# Editing a nanobody against a nucleotidyltransferase domain-containing protein

The target was a nucleotidyltransferase domain-containing protein from an uncultured Acetatifactor species. Its site combined a hydrophobic patch (Leu100, Phe102, Phe114, Val115), an acidic cluster (Asp61, Asp63, Asp98) and polar residues including Ser73, Arg103 and Gln107.

Target sequence: MGELPGMCELVRLDSSTTVYVADIKSGTISQIPELASLCPKIDFIYLFGSCLETRCTNDSDIDLAIIANIGMSKLINSKGFREFKEKLYNIDIDQDYDFLYFRSVEQIKNSPDFVCRDIIDKGKIIYEKEL

Starting nanobody: QVQLQESGGGLVQAGGSLRLSCAASGSTFSFQIAGWYRQAPGKEREFVAAILSRGRTYYADSVKGRFTISRDNAKNTVYLQMNSLKPEDTAVYYCAVFPSDDEPDNYWGQGTQVTVSS

In silico complex, binder last:
Amino acid sequence: MGELPGMCELVRLDSSTTVYVADIKSGTISQIPELASLCPKIDFIYLFGSCLETRCTNDSDIDLAIIANIGMSKLINSKGFREFKEKLYNIDIDQDYDFLYFRSVEQIKNSPDFVCRDIIDKGKIIYEKEL
Amino acid sequence: QVQLQESGGGLVQAGGSLRLSCAASGSTFSFQIAGWYRQAPGKEREFVAAILSRGRTYYADSVKGRFTISRDNAKNTVYLQMNSLKPEDTAVYYCAVFPSDDEPDNYWGQGTQVTVSS
């Protein structure tokens, strides 16, 4: 018998990590680190939400928490970040994203917000800027 | 400084409906995450619903299918439509916004009482 309808499998994102993601999104997600490197102002990216779970579907958003110590306003107005988003959207024009912005991992850890707890407890770092 | 004011609470019979509103005032900023939390007497505050800037929503399992969160960015207001209310929904309901920018703390409203009689 084939797989259950509406369920995906978790696959390793690439050979260099232990991060597992929904197979139906892995091709797109695996490209994020290289695209993120185009923006030197991005410090980290967390993946969270359904792309880490078997309940992920083709219609699911890719949920990203972007860590940049310069702050959201400076980040989103930078040329590097606009290029990152443009190239990201061009991978699959039908793929939607949710972006959350934080100055630090500590900002997320210190928040009682449900979504922030989800990022910390279940989220996975998929990009970290080289020092 | 952002100030949040909840309204729309009150006494309602089981099976009834209420709509809570949370209006934001003070300094203008973009909300990334807005949400509703509730606290019954003698219990810990618990998550009810959240909405992200693109409109994606999250719900506690106990309220899924009965409650709907929404926002009106033009009015800086977040809503919670509560249908099919049950006595266990009785609580003080708090609005919260969680900025991602220079704000070190989350902003909370003072709360509005919801009482569901059996």

All structures and binding outcomes here were computed, not measured. Numbering runs sequentially along each chain, without an antibody scheme, and residues belong to the binder unless assigned to the target. Each variant was built on, and compared with, the best design so far.

## Tyr98, Thr99, Gly100

With tyrosine in place of Phe98, threonine in place of Pro99 and glycine in place of Ser100, the complex was predicted to form more readily. In CDR3, Phe98 had rested against target Asp113. Tyr98 instead packed against target Phe102 and hydrogen-bonded to the target's Gln107 and Tyr101 backbone. Its added hydroxyl plausibly helped, since positions 99 and 100 only grazed the target. All three edits were kept.

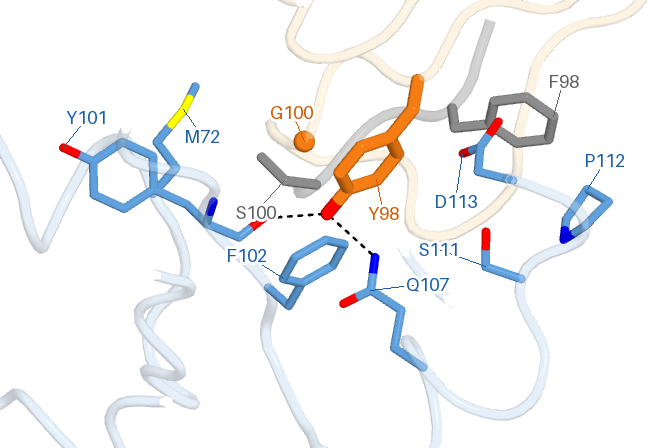
Tyr98 and Gly100 near target Met72, Tyr101, Phe102 and Gln107, with old side chains gray, new ones orange and target residues blue. Dashes in these pictures mark polar contacts in a single prediction; the discussion ignores those that don't recur across predictions.

## Glu33, Leu58, Gln98

One would expect the variant with glutamate in place of Ile33, leucine in place of Tyr58 and glutamine in place of Tyr98 to bind far more weakly. No reliable pose emerged. Ile33, in CDR1, had touched target Leu100 and Asp113, probably poor neighbours for a negative charge.

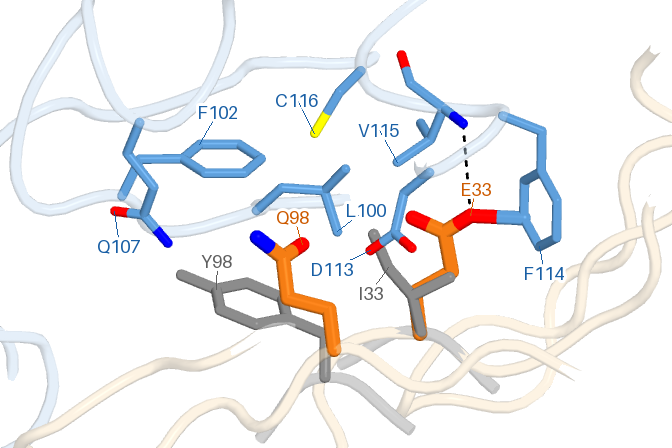
Glu33 and Gln98 with target Leu100, Phe102 and Asp113.

## Ser56, Ile58, Asn100

Carrying serine in place of Arg56, isoleucine in place of Tyr58 and asparagine in place of Gly100, the binder was impaired in predicted binding. Arg56, in CDR2, had formed salt bridges across the target's acidic cluster. Serine offered only hydrogen bonds there, and new packing by Ile58 and Asn100 apparently did not compensate.

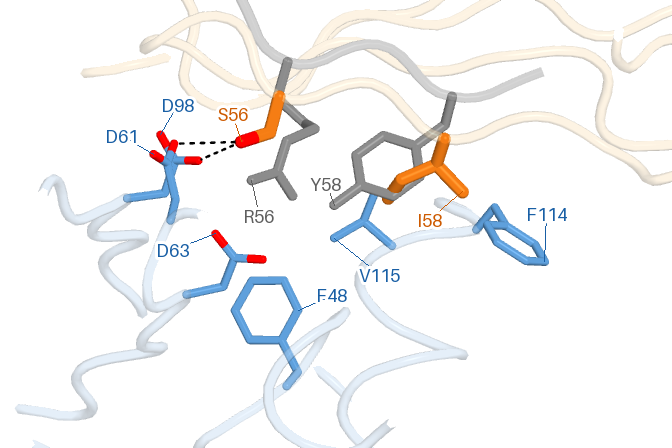
Ser56 and Ile58 with target Asp61, Asp98 and Phe114.

## Thr33, Gln56, Lys98

Threonine in place of Ile33, glutamine in place of Arg56 and lysine in place of Tyr98 weakened modelled binding. Neutral Gln56 scarcely reached the target's aspartates, while Lys98 still lay against target Phe102 but lacked the tyrosine's hydrogen bonds.

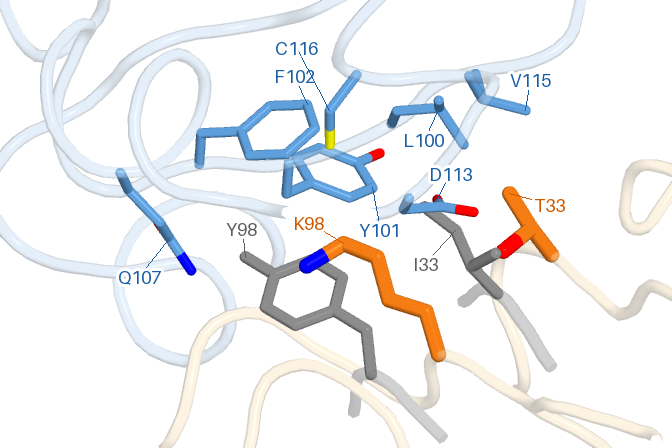
Lys98 and Thr33 with target Leu100, Phe102 and Val115.

## Leu54, Met98, Lys101

After receiving leucine in place of Arg54, methionine in place of Tyr98 and lysine in place of Asp101, the binder was predicted to hold the target far more loosely. The salt bridges from Arg54 to target Asp98 and from Asp102 to target Arg103 disappeared, as did Tyr98's hydrogen bonds. Lys101 found no stable partner.

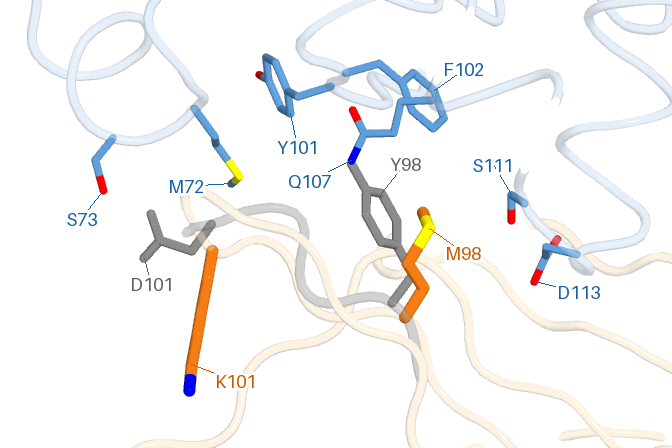
Met98 and Lys101 with target Met72, Ser73 and Phe102.

## Gly54, Arg102, Pro103

With glycine in place of Arg54, arginine in place of Asp102 and proline in place of Glu103, the modelled complex formed more readily. The same two salt bridges were lost, so neither appeared essential. Pro103 packed against target Arg103, whereas glutamate had made no lasting contact, and Asp101 gained a hydrogen bond to the target's Ser73 backbone. Proline may have stiffened CDR3 in a useful shape. These edits were carried forward.

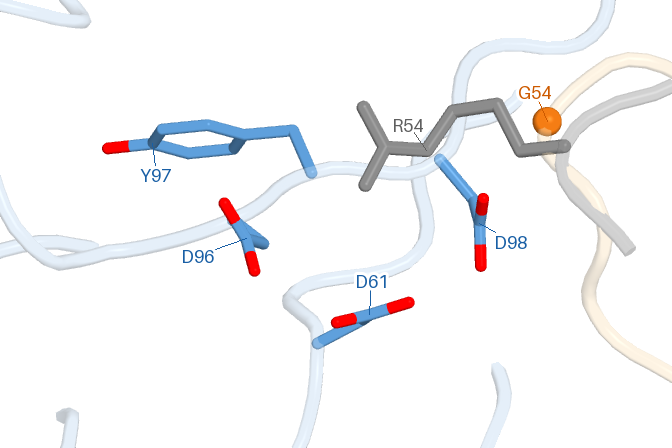
Glycine in place of Arg54, near target Tyr97 and Asp98.

## Thr33, Tyr101, Arg106

Much weaker binding was expected with threonine in place of Ile33, tyrosine in place of Asp101 and arginine in place of Asn106. The binder could not be placed confidently. Disturbing Ile33's hydrophobic packing or Asp101's hydrogen bonds to target Ser73 may have contributed.

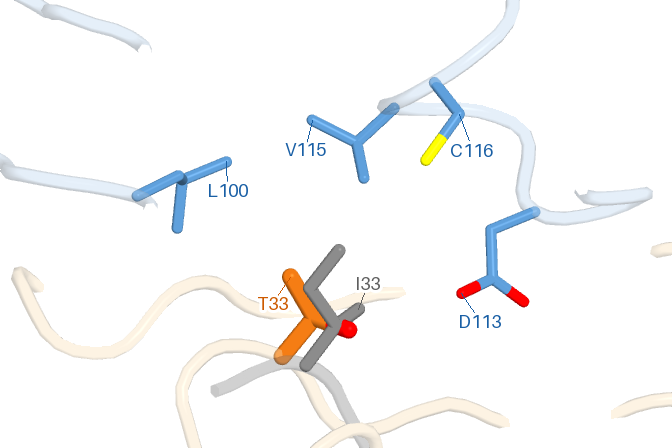
Thr33 with target Leu100, Asp113 and Val115.

## Trp52, Leu56, Asn102

Carrying tryptophan in place of Leu52, leucine in place of Arg56 and asparagine in place of Arg102, the binder was severely impaired in computed binding. Its pose was uncertain. Tryptophan may have been too bulky where Leu52 had met target Leu100 and Val115, and Leu56 could not form a salt bridge with target Asp63.

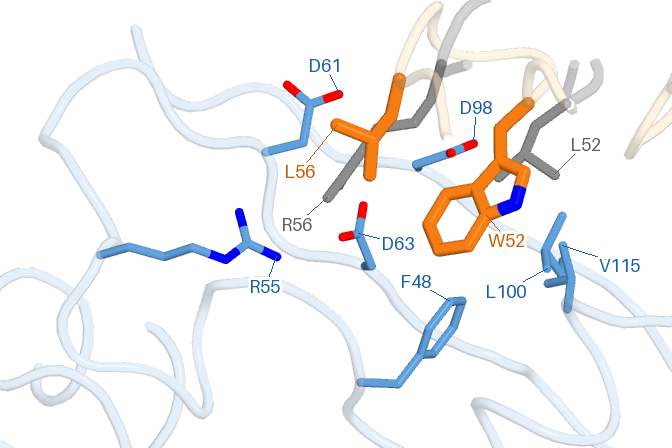
Trp52 and Leu56 with target Asp63, Leu100 and Val115.

## Asn98, Phe101, Gly103

Asparagine in place of Tyr98, phenylalanine in place of Asp101 and glycine in place of Pro103 greatly weakened predicted binding. No dependable complex resulted. The replaced side chains had engaged target Phe102, Ser73 and Arg103 respectively, so CDR3 probably lost several supports at once.

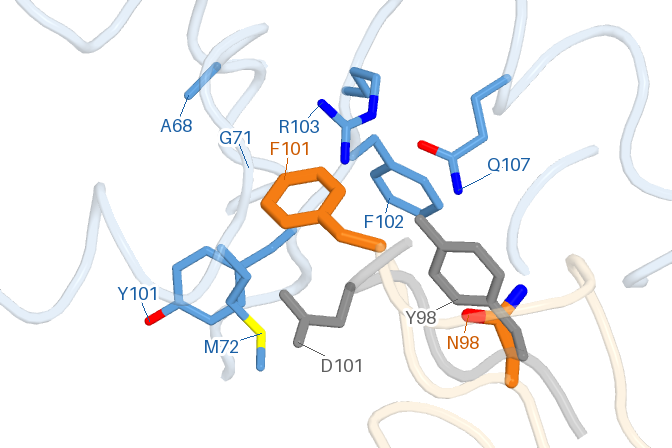
Phe101 and Asn98 with target Met72, Phe102 and Gln107.

## Tyr54, Phe56, Leu100

With tyrosine in place of Gly54, phenylalanine in place of Arg56 and leucine in place of Gly100, the binder's modelled hold was far looser. There was no trustworthy pose to inspect. The charge facing target Asp63 was gone, and large side chains at the former glycines may have crowded the loops.

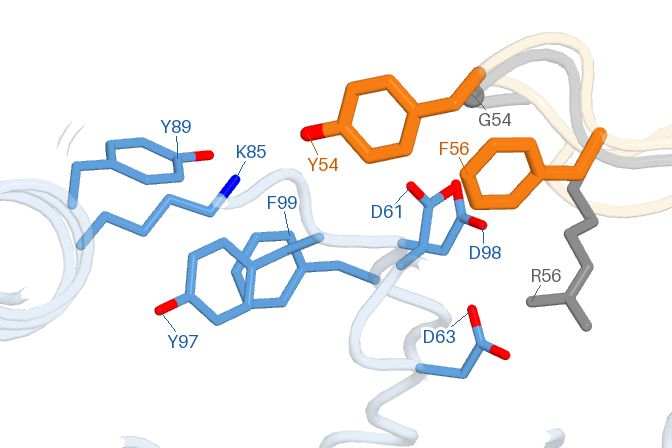
Phe56 and Tyr54, laid onto the earlier design's pose, with target Asp63, Tyr97 and Asp98.

## Val33, Met98, Met101

With valine in place of Ile33, methionine in place of Tyr98 and methionine in place of Asp101, the complex was predicted to form far less readily. Its geometry was unresolved, but methionines were unlikely to reproduce the side-chain hydrogen bonds to target Gln107 and Ser73.

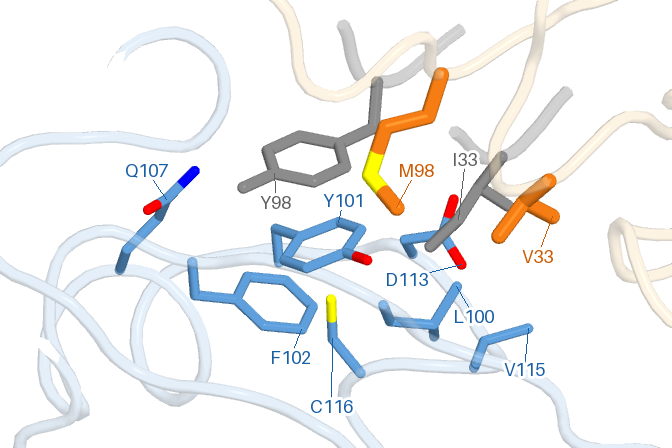
Met98 and Val33 with target Leu100, Phe102 and Gln107.

## Val33, Pro52, Asn53

One would expect the variant with valine in place of Ile33, proline in place of Leu52 and asparagine in place of Ser53 to bind more weakly. Val33 and Pro52 kept their predecessors' partners, including target Leu100 and Val115, and position 53 stayed unengaged. The contacts did not explain the decline.

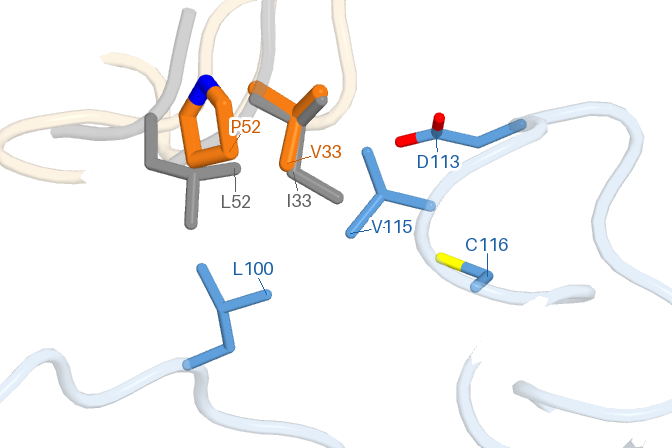
Val33 and Pro52 with target Leu100 and Val115.

## Val52, His53, Tyr105

Carrying valine in place of Leu52, histidine in place of Ser53 and tyrosine in place of Asp105, the binder was greatly impaired in predicted binding. Val52 retained leucine's partners. In CDR3, Tyr105 still touched target Arg103 and Gln107 but lost aspartate's salt bridge to the former and hydrogen bond to the latter. Pro103 also came off that arginine, suggesting that disruption there was costly.

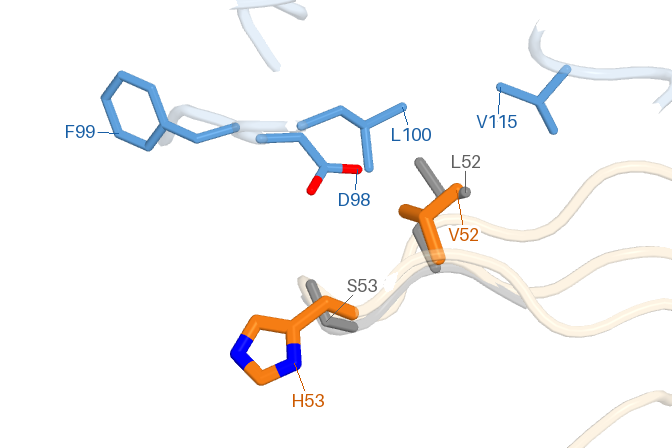
Val52 and His53 with target Asp98, Leu100 and Val115.

## Phe52, Val54, Gly102

Phenylalanine in place of Leu52, valine in place of Gly54 and glycine in place of Arg102 sharply weakened computed binding. No convincing pose remained. Gly54 and Arg102 had only brushed the target, so crowding at position 52 or altered loop shapes were plausible causes.

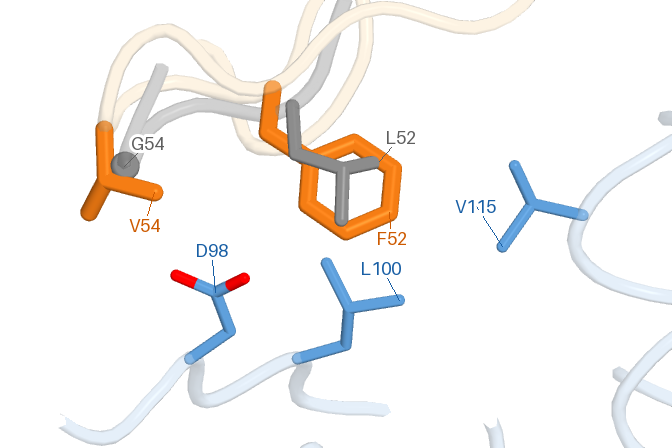
Phe52 and Val54 with target Asp98, Leu100 and Val115.

## Pro33, Tyr53, His58

After receiving proline in place of Ile33, tyrosine in place of Ser53 and histidine in place of Tyr58, the binder was expected to hold on much more loosely. Its placement was unreliable. Ile33 and Tyr58 had both covered target Val115, and proline may also have distorted CDR1.

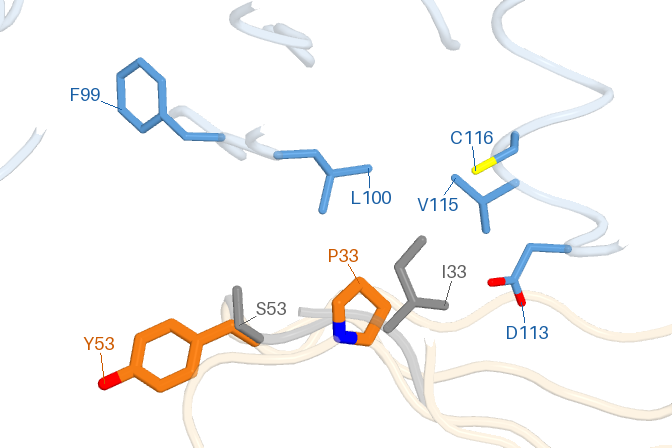
Pro33 and Tyr53, laid onto the earlier design's pose, with target Leu100 and Val115.

## Ile52, Leu99, Glu101

With isoleucine in place of Leu52, leucine in place of Thr99 and glutamate in place of Asp101, the modelled complex formed more readily. Ile52 kept the packing against target Leu100 and Val115 and added target Asp98. Leu99, like threonine, only skimmed target Met72. Glu101 retained a hydrogen bond to target Ser73, though not the bond to its backbone or the packing against target Met72. A closer fit at position 52 may have helped, but no variant isolated it. These edits were kept.

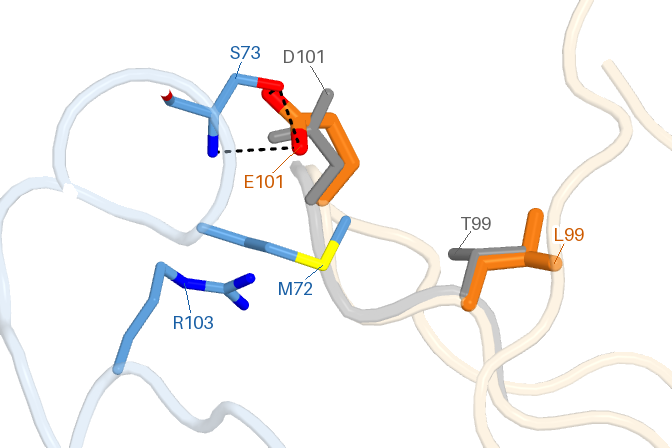
Glu101 and Leu99 with target Met72, Ser73 and Arg103.

## The resulting design

The last variant was the best overall, with far better predicted binding than the start. It carried Ile52, Gly54, Tyr98, Leu99, Gly100, Glu101, Arg102 and Pro103, and its interface was modelled confidently.

Final sequence: QVQLQESGGGLVQAGGSLRLSCAASGSTFSFQIAGWYRQAPGKEREFVAAIISGGRTYYADSVKGRFTISRDNAKNTVYLQMNSLKPEDTAVYYCAVYLGERPPDNYWGQGTQVTVSS

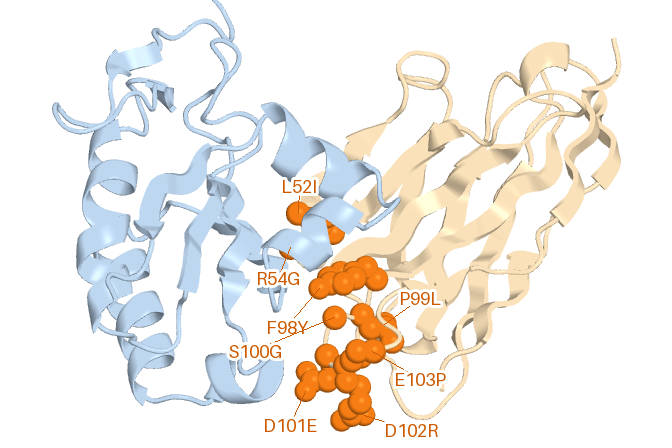
The final complex, with the target pale blue, the binder pale orange and side chains changed from the start as orange spheres.

## What this target wants

Because edits always came in groups, preferences at single positions remain inferences. The predictions favored medium-sized aliphatic side chains, Ile33 and Ile52, over target Leu100 and Val115, with aromatic Phe47 and Tyr58 against target Phe114. Gln32 and Tyr37, never edited, hydrogen-bonded to the target backbone at Tyr101 and Phe114.

They also favored tyrosine at position 98, combining ring packing with hydrogen bonds, and well-placed charges: Arg56 at the target's acidic cluster, Asp105 beside Pro103 at target Arg103, and an acid at position 101 for target Ser73. Salt bridges from positions 54 and 102 were dispensable.

The predictions argued against replacing Ile33, Arg56 or Tyr98, putting an aromatic ring at position 52, or removing the acid at position 101, since every variant that did so fared worse.